# Mutational analysis of an antibody Fv against a bacterial response regulator

The target was a bacterial response regulator, possibly represented here by a single domain. The site comprised the ends of two helices and their adjoining loops, a surface mixing exposed methionines with polar and charged groups.

Target sequence: MAHIFVLDDVLDAAVLTQRILTKKGHQVTIFTDEQEALQYAMENQVDLAILDINLKKTNGINVLEKLRRADPMIRVIMLTGYPTIETARQAMRLGAADYCVKPIDKSELEQKVSAALDNQPTHGTTHPQESSP

The binder was an antibody Fv, with heavy (HC) and light (LC) variable domains. Numbering runs sequentially along each chain and follows no antibody scheme. All structures, and the direction of every change in binding, were computational predictions without experimental confirmation.

Starting design: VH: EVQLQQSGAELVRPGASVKLSCTTSGFELELHQIHWVKQRPEQGLEWIGRLIPGLDYVKYDPKFQGKATITVDTSSNTAYLHLSSLTSEDTAVYYCDGLDSDNYIYYWGPGTSVTVSS VL: DIVMTQSPSSLTVTTGEKVTMTCKSSQSLLNSPRSLNYLTWYQQKPGQSPKLLIYWGSTRLSGVPDRFTGSGSGTDFTLSISGVQAEDLAVYYCQNYNVVSFTFGAGTKLELK

This is the structural model for those sequences.
Amino acid sequence: MAHIFVLDDVLDAAVLTQRILTKKGHQVTIFTDEQEALQYAMENQVDLAILDINLKKTNGINVLEKLRRADPMIRVIMLTGYPTIETARQAMRLGAADYCVKPIDKSELEQKVSAALDNQPTHGTTHPQESSP
Amino acid sequence: EVQLQQSGAELVRPGASVKLSCTTSGFELELHQIHWVKQRPEQGLEWIGRLIPGLDYVKYDPKFQGKATITVDTSSNTAYLHLSSLTSEDTAVYYCDGLDSDNYIYYWGPGTSVTVSS
Amino acid sequence: DIVMTQSPSSLTVTTGEKVTMTCKSSQSLLNSPRSLNYLTWYQQKPGQSPKLLIYWGSTRLSGVPDRFTGSGSGTDFTLSISGVQAEDLAVYYCQNYNVVSFTFGAGTKLELK
């Protein structure tokens, strides 16, 4: 049971992620606007944020940086359809818990979320770029 | 090295307002948090509020809503605490407290004494 | 809304003794995924600004002597000083430091005989 928010400017993607994680017993709030998500994170305790990198008004890396300024304990998973070595390096430098590539299936999403929330390292795989099965 | 410098002591009349300043060096306000804390003579610490300049966001303890206003000038690395409608209850030392969000380290200023007397 | 209760309000000890003081919060401060707590301990010596000792419940700030130990989780926290020294004369404050609440306890005053 964790308090999660999802920020993705594509509403259908955010709703799908919300449905998957809510069935696992998490409390999930969705946002399509970065300012609303950031304000929520400053007024509510959040355990995990799932961020798309390509947002309409900003780069999700900027959102990661801002969330970490507000709560250095927050866990963040970056989830993107447009992975680059540069954004992966930035996400790791800023302390993202994971960097994941779309499309991601239900089982993989659940495993990544569970790993991020468990706070247990899995053989140091947070450094290398991981591919989906 | 991080340093926080606070403005000098204030002696003010009841009903007046005062603006206190906190200037940082080695600590970029735009990238971090600043908090303000009140300590009345021989009493404990009371959190007033925090500012996250990069988010243009301020949160106050309900006891200070309407009393305190926190602002920032990022170009001068200076945060401000405005106190309005001063009473004897506002006689205190006011600290600025910088949180380095990257390292989770708190840096305290030396405090500014405010004395409200008739 | 979180109330932080420290006890005792004061302690009188001699140098070399071990002291413990407690901090209780009205709500859990535990970040379960990280197993860390939104709890900070400060030392305020007479006439000085508060100084950070311990954050996240038990993490000692670099440069803080290892005689200072923070422990506990959830709602019950303890600060211990093994082998108290004259320089440890201060008031010690706990603070809830989560994203939405930043409440201080009333403090524990450490006095030396």
């Amino acid at each position: 049971m964790a308090h999660i928010f999802v920020l993705d400017d594509v509403l259908d993607a955010a709703v799908l992620t919300q449905r998957i994680l809510t069935k696992k017993g998490h409390q999930v709030t969705i946002f399509t606007d970065e300012q609303e998500a950031l304000q929520y994170a400053m007024e509510n305790q959040v355990d995990l944020a799932i961020l798309d990198i390509n947002l309409k008004k900003t780069n999700g890396i900027n959102v990661l940086e801002k969330l970490r300024r507000a709560d250095p304990m927050i866990r963040v998973i970056m989830l993107t359809g447009y992975p680059t070595i540069e954004t992966a390096r930035q996400a790791m430098r800023l302390g993202a818990a994971d960097y994941c590539v779309k499309p991601i299936d239900k089982s993989e999403l659940e495993q990544k979320v569970s790993a991020a929330l468990d706070n247990q390292p899995t053989h140091g795989t947070t450094h290398p770029q991981e591919s989906s099965p | 090295e991080v340093q926080l410098q606070q403005s000098g002591a204030e002696l003010v009349r009841p009903g007046a307002s005062v603006k206190l300043s906190c200037t940082t060096s080695g600590f970029e306000l735009e990238l971090h948090q600043i908090h303000w804390v009140k300590q009345r003579p021989e009493q404990g610490l009371e959190w007033i509020g925090r500012l996250i300049p990069g988010l243009d966001y301020v949160k106050y303890d309900p006891k200070f809503q309407g009393k305190a206003t926190i602002t920032v000038d990022t170009s001068s690395n200076t945060a401000y605490l405005h106190l309005s409608s001063l009473t004897s209850e506002d006689t205190a030392v006011y600290y600025c407290d910088g949180l380095d969000s990257d390292n989770y380290i708190y840096y305290w200023g030396p405090g500014t004494s405010v004395t409200v007397s008739s | 809304d979180i109330v932080m209760t420290q006890s005792p309000s004061s302690l009188t000890v001699t140098t070399g003794e071990k002291v413990t003081m407690t901090c209780k919060s009205s709500q859990s401060l535990l970040n379960s995924p990280r197993s860390l707590n939104y709890l900070t301990w400060y030392q305020q010596k007479p006439g000085q600004s508060p100084k950070l000792l311990i954050y996240w419940g038990s993490t000692r700030l670099s440069g803080v002597p290892d005689r200072f130990t923070g422990s506990g989780s959830g709602t019950d926290f303890t600060l211990s000083i093994s082998g108290v020294q004259a320089e440890d004369l201060a008031v010690y404050y706990c603070q809830n430091y989560n994203v939405v609440s930043f409440t201080f306890g009333a403090g524990t005053k450490l006095e030396l005989k």

In the starting model, the HC loops lay across target Met42, Arg69, Ala70 and Pro72, while the LC loops met target Gln45, Asp71 and Met73. Each candidate was made from the current lead, initially this design, and compared with it. Below, binder residues carry HC or LC, and unprefixed residues belong to the target.

## 1. HC p.Tyr57Lys + LC p.Pro33Arg

This candidate came out behind in the prediction and was set aside. HC Tyr57, in CDR-H2, had packed on Met42 and Glu43. LC Pro33, in CDR-L1, had rested against Asp47 and Leu117, with backbone hydrogen bonding to Asn119. The mutant could not be placed reliably, so its contacts were unknown. Exchanging two rings for flexible, charged chains may have cost packing, but neither mutation was isolated.

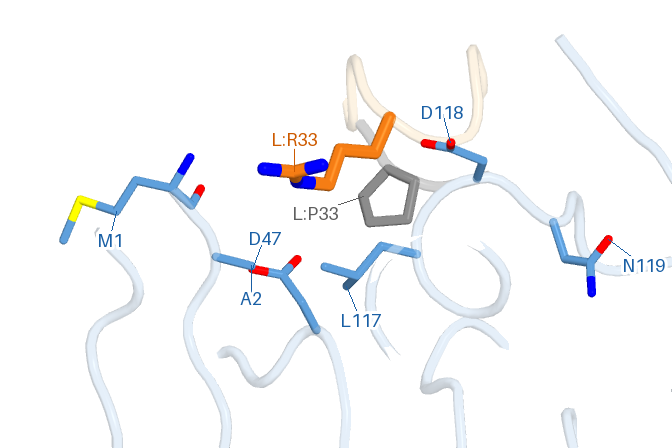
LC p.Pro33Arg near target Asp47, Leu117 and Asn119, with the old side chain gray, the new one orange and target residues blue. Throughout, dashed lines are the polar contacts of just the one model drawn; the text goes by what most predictions agree on, which may be fewer bonds.

## 2. HC p.Ser101Gly

The prediction placed this candidate about level with the current lead, which was retained. HC Ser101, in CDR-H3, had packed on Arg69 and hydrogen-bonded to its backbone. Glycine, lacking a side chain, only grazed Pro72, and HC Leu55 lost contact with Leu38. The serine's interactions therefore seemed dispensable.

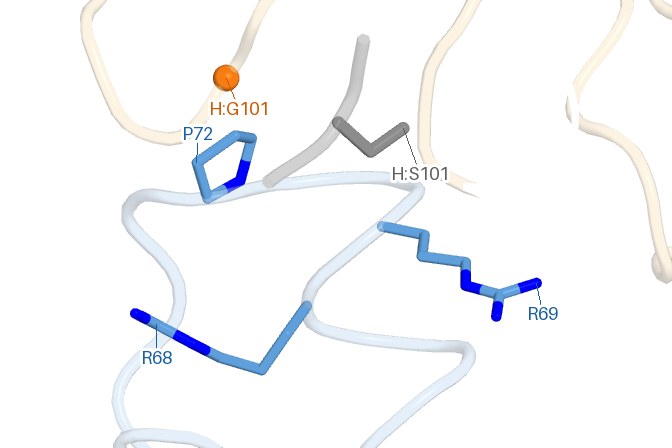
HC p.Ser101Gly beside target Arg68, Arg69 and Pro72.

## 3. HC p.Ser101Pro

Proline also came out roughly even and was not kept. Its ring packed on Pro72 in place of the serine's contacts with Arg69. Elsewhere, LC Arg34 gained a salt bridge to Asp71, while HC Glu30 lost its backbone hydrogen bond to Arg69 and LC Tyr38 left Met73. Gains and losses may have cancelled.

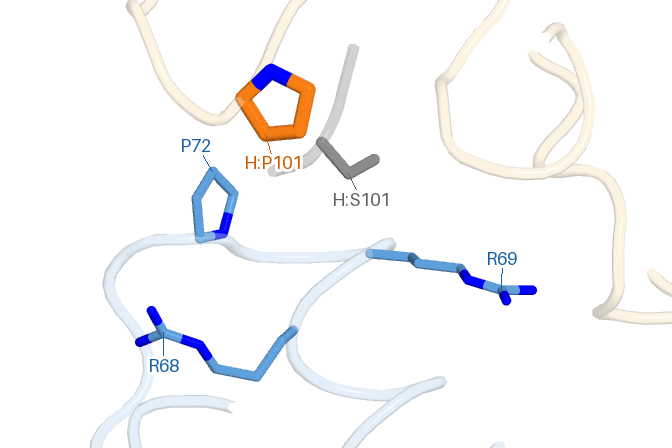
HC p.Ser101Pro with target Arg68, Arg69 and Pro72.

## 4. LC p.Leu30Glu

No clear predicted difference followed, and the current lead stood. LC Leu30, in CDR-L1, had no stable target contact, and glutamate merely brushed Gln45. The pose shifted and some contacts lapsed, including that of LC Pro33 with Asp47. The position was apparently peripheral enough to tolerate a charge.

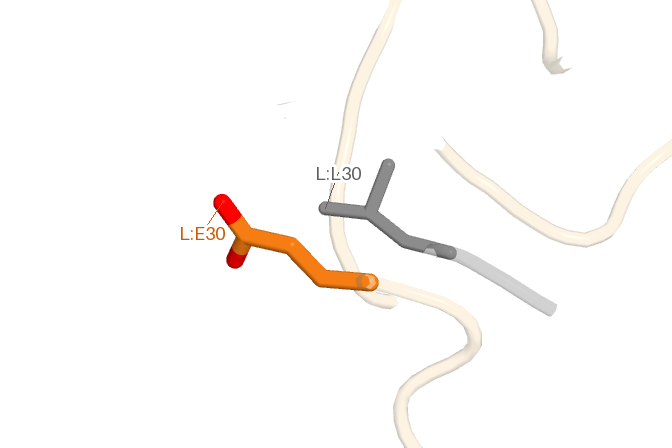
LC p.Leu30Glu, with no target residue near enough to be drawn.

## 5. HC p.Leu55Ile + HC p.Ser101Arg

The pair came out behind in the prediction and was dropped. In CDR-H2, HC Ile55 packed on Leu38, Met42 and Lys66, just as leucine had. HC Arg101 gave up the serine's hydrogen bond and formed a salt bridge with Glu65, but lay against the similarly charged Arg69. Repulsion or the altered branching at HC position 55 could have contributed.

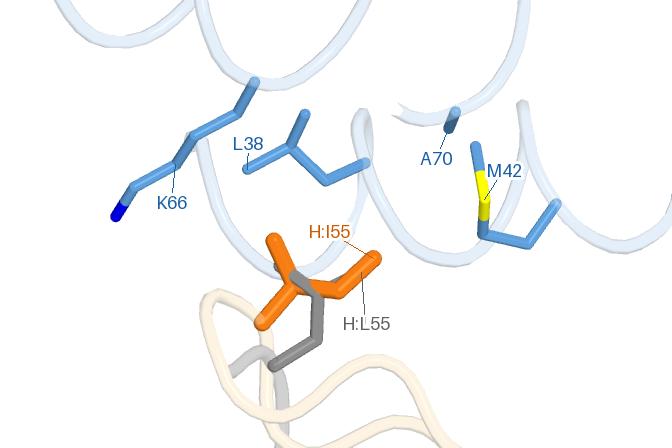
HC p.Leu55Ile among target Leu38, Met42, Lys66 and Ala70.

## 6. HC p.Ser101Arg

Alone, the arginine came out about level in the prediction, leaving the current lead unchanged. It lost the serine's hold on Arg69 and made only glancing contact with Arg68, Pro72 and Leu94, while HC Pro53 gained a backbone hydrogen bond to Arg69. The preceding setback thus probably involved the isoleucine, alone or in combination.

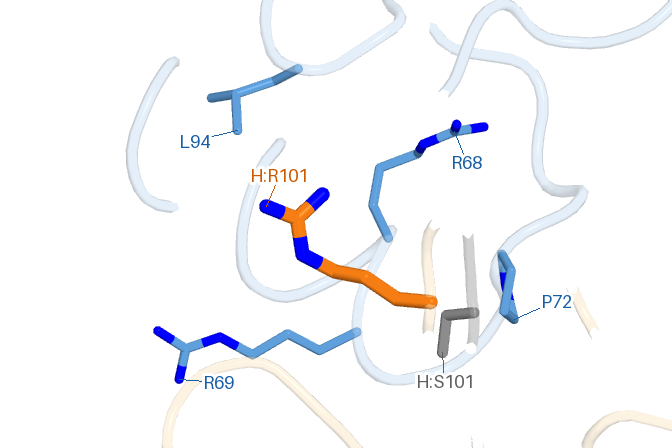
HC p.Ser101Arg near target Arg68, Arg69, Pro72 and Leu94, with the old binder superposed on the new pose.

## 7. LC p.Arg34Thr

This mutation came out neither ahead nor behind and was not adopted. LC Arg34, in CDR-L1, had hydrogen-bonded to the Met73 backbone and packed on Arg75 and Asn119, but sat close to the positive charges of Arg68 and Arg75. In a shifted pose, threonine packed only on Met73. Relief from repulsion may have offset the lost contacts.

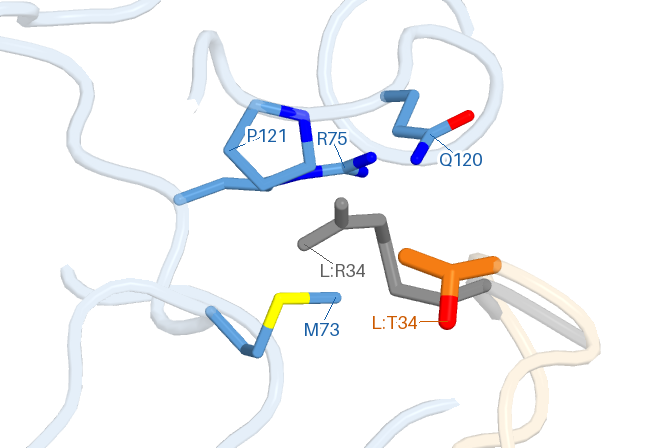
LC p.Arg34Thr near target Met73 and Arg75, with the old binder superposed on the new pose.

## 8. LC p.Asn37Leu

The candidate was essentially tied with the current lead in the prediction and went no further. LC Asn37, in CDR-L1, had only skimmed Met73, and leucine found no lasting contact, while neighbouring LC Tyr38 lost its packing on Met73. The added hydrophobic surface apparently had nothing to cover.

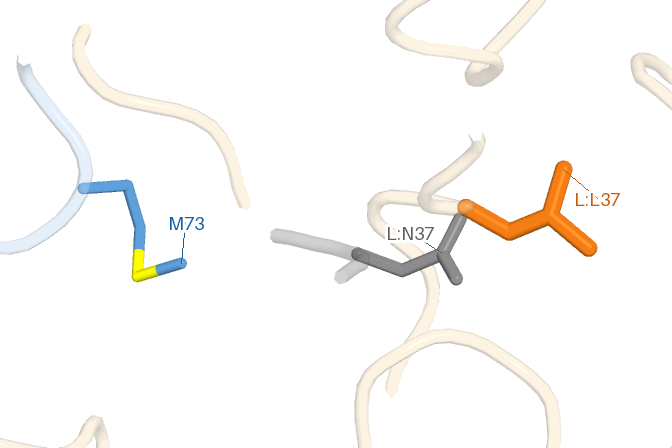
LC p.Asn37Leu beside target Met73.

## 9. HC p.Ser101Thr

Threonine came out ahead in the prediction and became the current lead. Where serine had bonded to the Arg69 backbone, HC Thr101 hydrogen-bonded to the side chain and packed on both Arg69 and Pro72. HC Asp102 gained a salt bridge to Arg69, and LC Tyr38 and the LC Val99 backbone gained hydrogen bonds to Gln45, although HC Glu30 lost its bond to Arg69. Keeping a hydroxyl while adding a methyl group plausibly supplied a combination that glycine, proline and arginine could not.

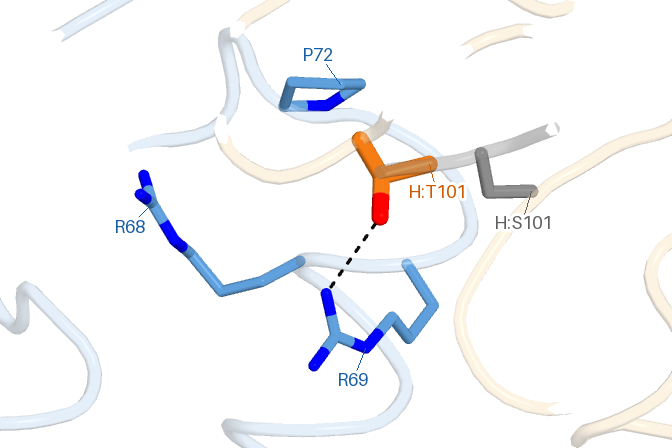
HC p.Ser101Thr against target Arg68, Arg69 and Pro72.

## 10. LC p.Arg34Phe

Phenylalanine came out behind the new lead in the prediction and was discarded. LC Arg34 had packed on Met73 and Arg75 and hydrogen-bonded to the Met73 backbone; the ring instead lay on Asp47, Arg75 and Leu117. The new hydrogen bonds to Gln45 disappeared, as did HC Thr101 packing on Pro72. Since threonine had been tolerated here in the earlier lead, aromatic bulk seemed a likelier cause than loss of the arginine.

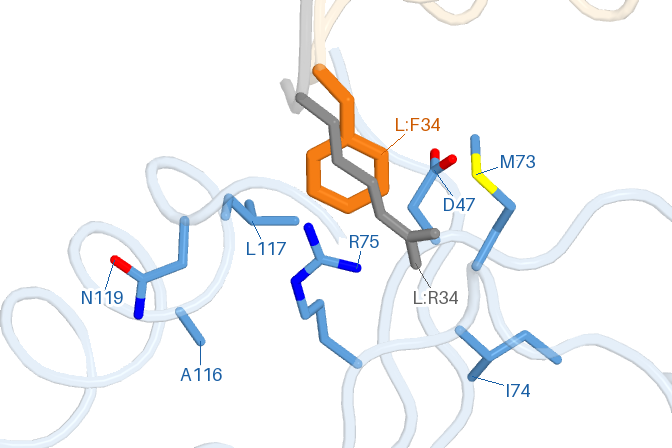
LC p.Arg34Phe near target Asp47, Met73, Arg75 and Leu117.

## 11. HC p.Leu31Trp + HC p.Leu55Phe

The prediction put this pair behind, and it was not carried forward. In CDR-H1, HC Trp31 packed on Glu65 but lacked the leucine's backbone hydrogen bond to Arg69. HC Phe55 kept Met42 and Lys66 and added Leu38. Although Arg69 gained other backbone partners, it lost the HC Thr101 hydrogen bond and the HC Asp102 salt bridge. The larger rings may have disturbed this network, though their effects could not be separated.

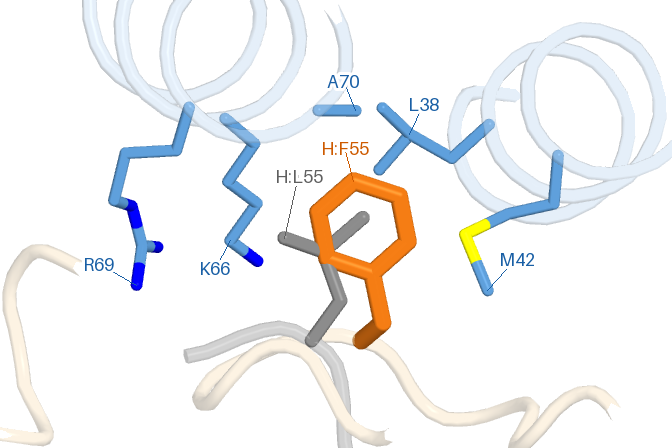
HC p.Leu55Phe among target Leu38, Met42, Lys66 and Arg69.

## 12. LC p.Tyr38Leu

This candidate came out about even in the prediction, so tyrosine was retained. LC Tyr38, in CDR-L1, had hydrogen-bonded to Gln45 and packed on Gln45 and Met73, whereas the shorter leucine held no consistent contact. LC Val99 also lost its links to Gln45 and Asp71. A new salt bridge from HC Asp102 to Arg68 may have compensated.

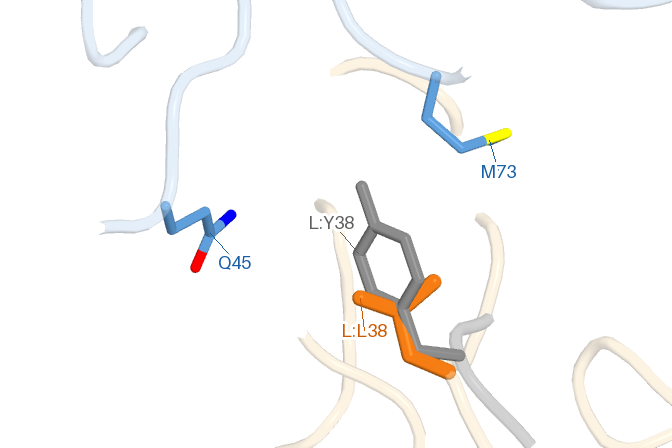
LC p.Tyr38Leu beside target Gln45 and Met73.

## 13. HC p.Tyr57Lys + LC p.Trp56Met

Together these mutations came out behind in the prediction and were rejected. HC Lys57 still packed on Met42 but lost the tyrosine's contact with Glu43, forming no salt bridge despite the opposite charges. In CDR-L2, tryptophan had covered Met73, which LC Met56 scarcely reached. Reduced aromatic packing was a plausible cause, but the lysine, common to this pair and candidate 1, was never tested alone.

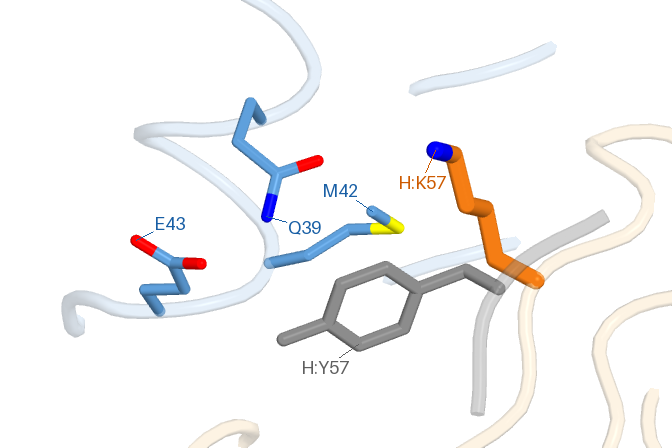
HC p.Tyr57Lys near target Gln39, Met42 and Glu43.

## 14. HC p.Gln33Asp

Aspartate came out far behind in the prediction, and the current lead remained. HC Gln33, in CDR-H1, had hydrogen-bonded to the backbone of Arg69 and Ala70; its replacement hardly met Arg69. The pose shifted, and both HC Thr101 and HC Asp102 lost their hold on Arg69. Aspartate is shorter than glutamine and cannot donate hydrogen bonds to backbone carbonyls, which probably removed an anchor at this helix end.

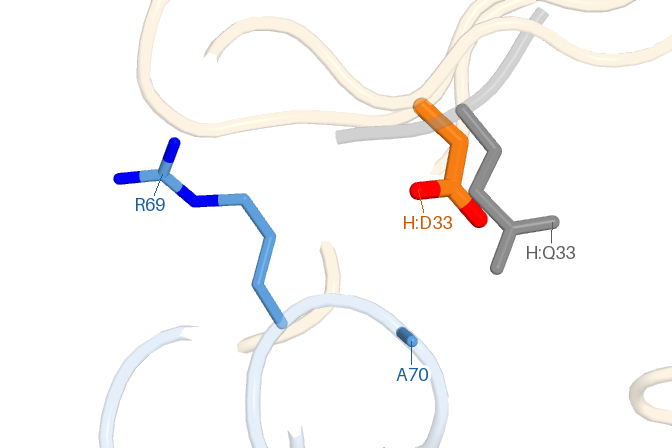
HC p.Gln33Asp facing target Arg69 and Ala70.

## 15. HC p.His32Glu + HC p.Asn103Met

This combination came out behind in the prediction and was not kept. HC His32, in CDR-H1, had lightly touched Arg69, and glutamate made no stable contact. In CDR-H3, methionine exchanged the asparagine's marginal contact with His127 for an equally marginal one with Pro128. LC hydrogen bonds to Gln45 were lost, but the local contacts did not explain the result.

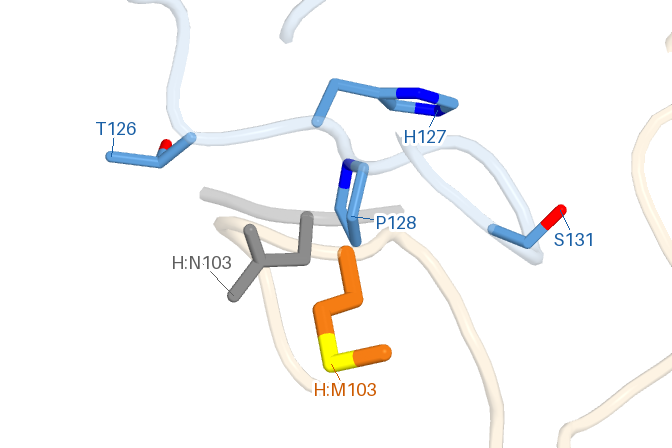
HC p.Asn103Met near target Thr126, His127 and Pro128.

## 16. HC p.Ile105Arg + LC p.Val99Ile

The prediction placed this pair ahead, making it the current lead. HC Ile105, in CDR-H3, had no steady partner. Arginine packed on His127 and Pro128 in the target's C-terminal tail, hydrogen-bonding to the Pro128 backbone and, through its own backbone, to His127. In CDR-L3, LC Ile99 kept the valine's packing on Met42 and Asp71, while packing on Gln45 replaced a backbone hydrogen bond. The pose shifted, and framework LC Tyr55 met Thr125. Tail engagement and fuller packing may both have helped; neither mutation was tested separately.

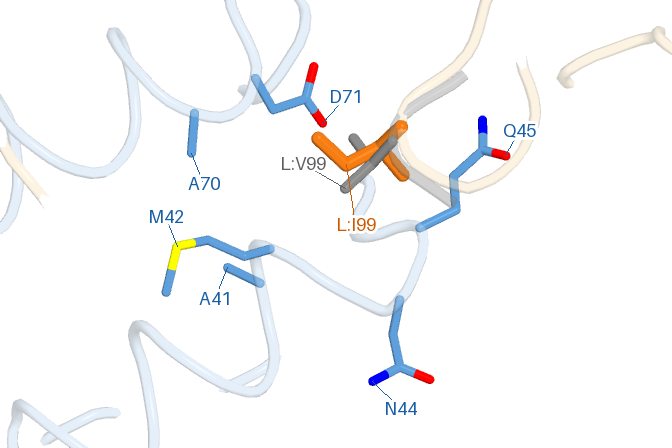
LC p.Val99Ile among target Met42, Gln45 and Asp71.

## The resulting design

The best design overall carried HC p.Ser101Thr + HC p.Ile105Arg + LC p.Val99Ile. It came out far ahead of the starting design in the prediction, with moderate confidence in the modelled interface.

Final design: VH: EVQLQQSGAELVRPGASVKLSCTTSGFELELHQIHWVKQRPEQGLEWIGRLIPGLDYVKYDPKFQGKATITVDTSSNTAYLHLSSLTSEDTAVYYCDGLDTDNYRYYWGPGTSVTVSS VL: DIVMTQSPSSLTVTTGEKVTMTCKSSQSLLNSPRSLNYLTWYQQKPGQSPKLLIYWGSTRLSGVPDRFTGSGSGTDFTLSISGVQAEDLAVYYCQNYNIVSFTFGAGTKLELK

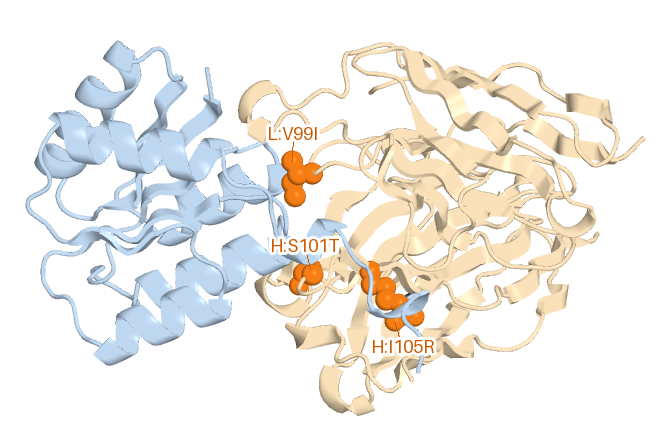
The whole final complex, with the target pale blue, the binder pale orange and side chains differing from the start as orange spheres.

## What the target wants from a binder

The predictions favored a polar network around Arg69 and Ala70: a hydrogen-bond donor of glutamine's reach at HC position 33, threonine at HC position 101, and HC Asp102 as the counter-charge. Around this, the favored models covered Met42 with HC Leu55, HC Tyr57 and LC Ile99, Pro72 with HC Tyr104, and Met73 with LC Trp56. They also engaged the tail through the long, hydrogen-bonding HC Arg105, although its benefit was seen only together with LC Ile99.

The predictions most clearly disfavored aspartate at HC position 33, followed by phenylalanine at LC position 34. On the weaker evidence of paired mutations, they also argued against replacing the aromatics over Met42 and Met73 with flexible chains, or altering HC Leu55. The substitutions tried at LC positions 30, 37 and 38 were tolerated without benefit. Overall, the predictions favored modest additions of packing that left the bonds around Arg69 intact.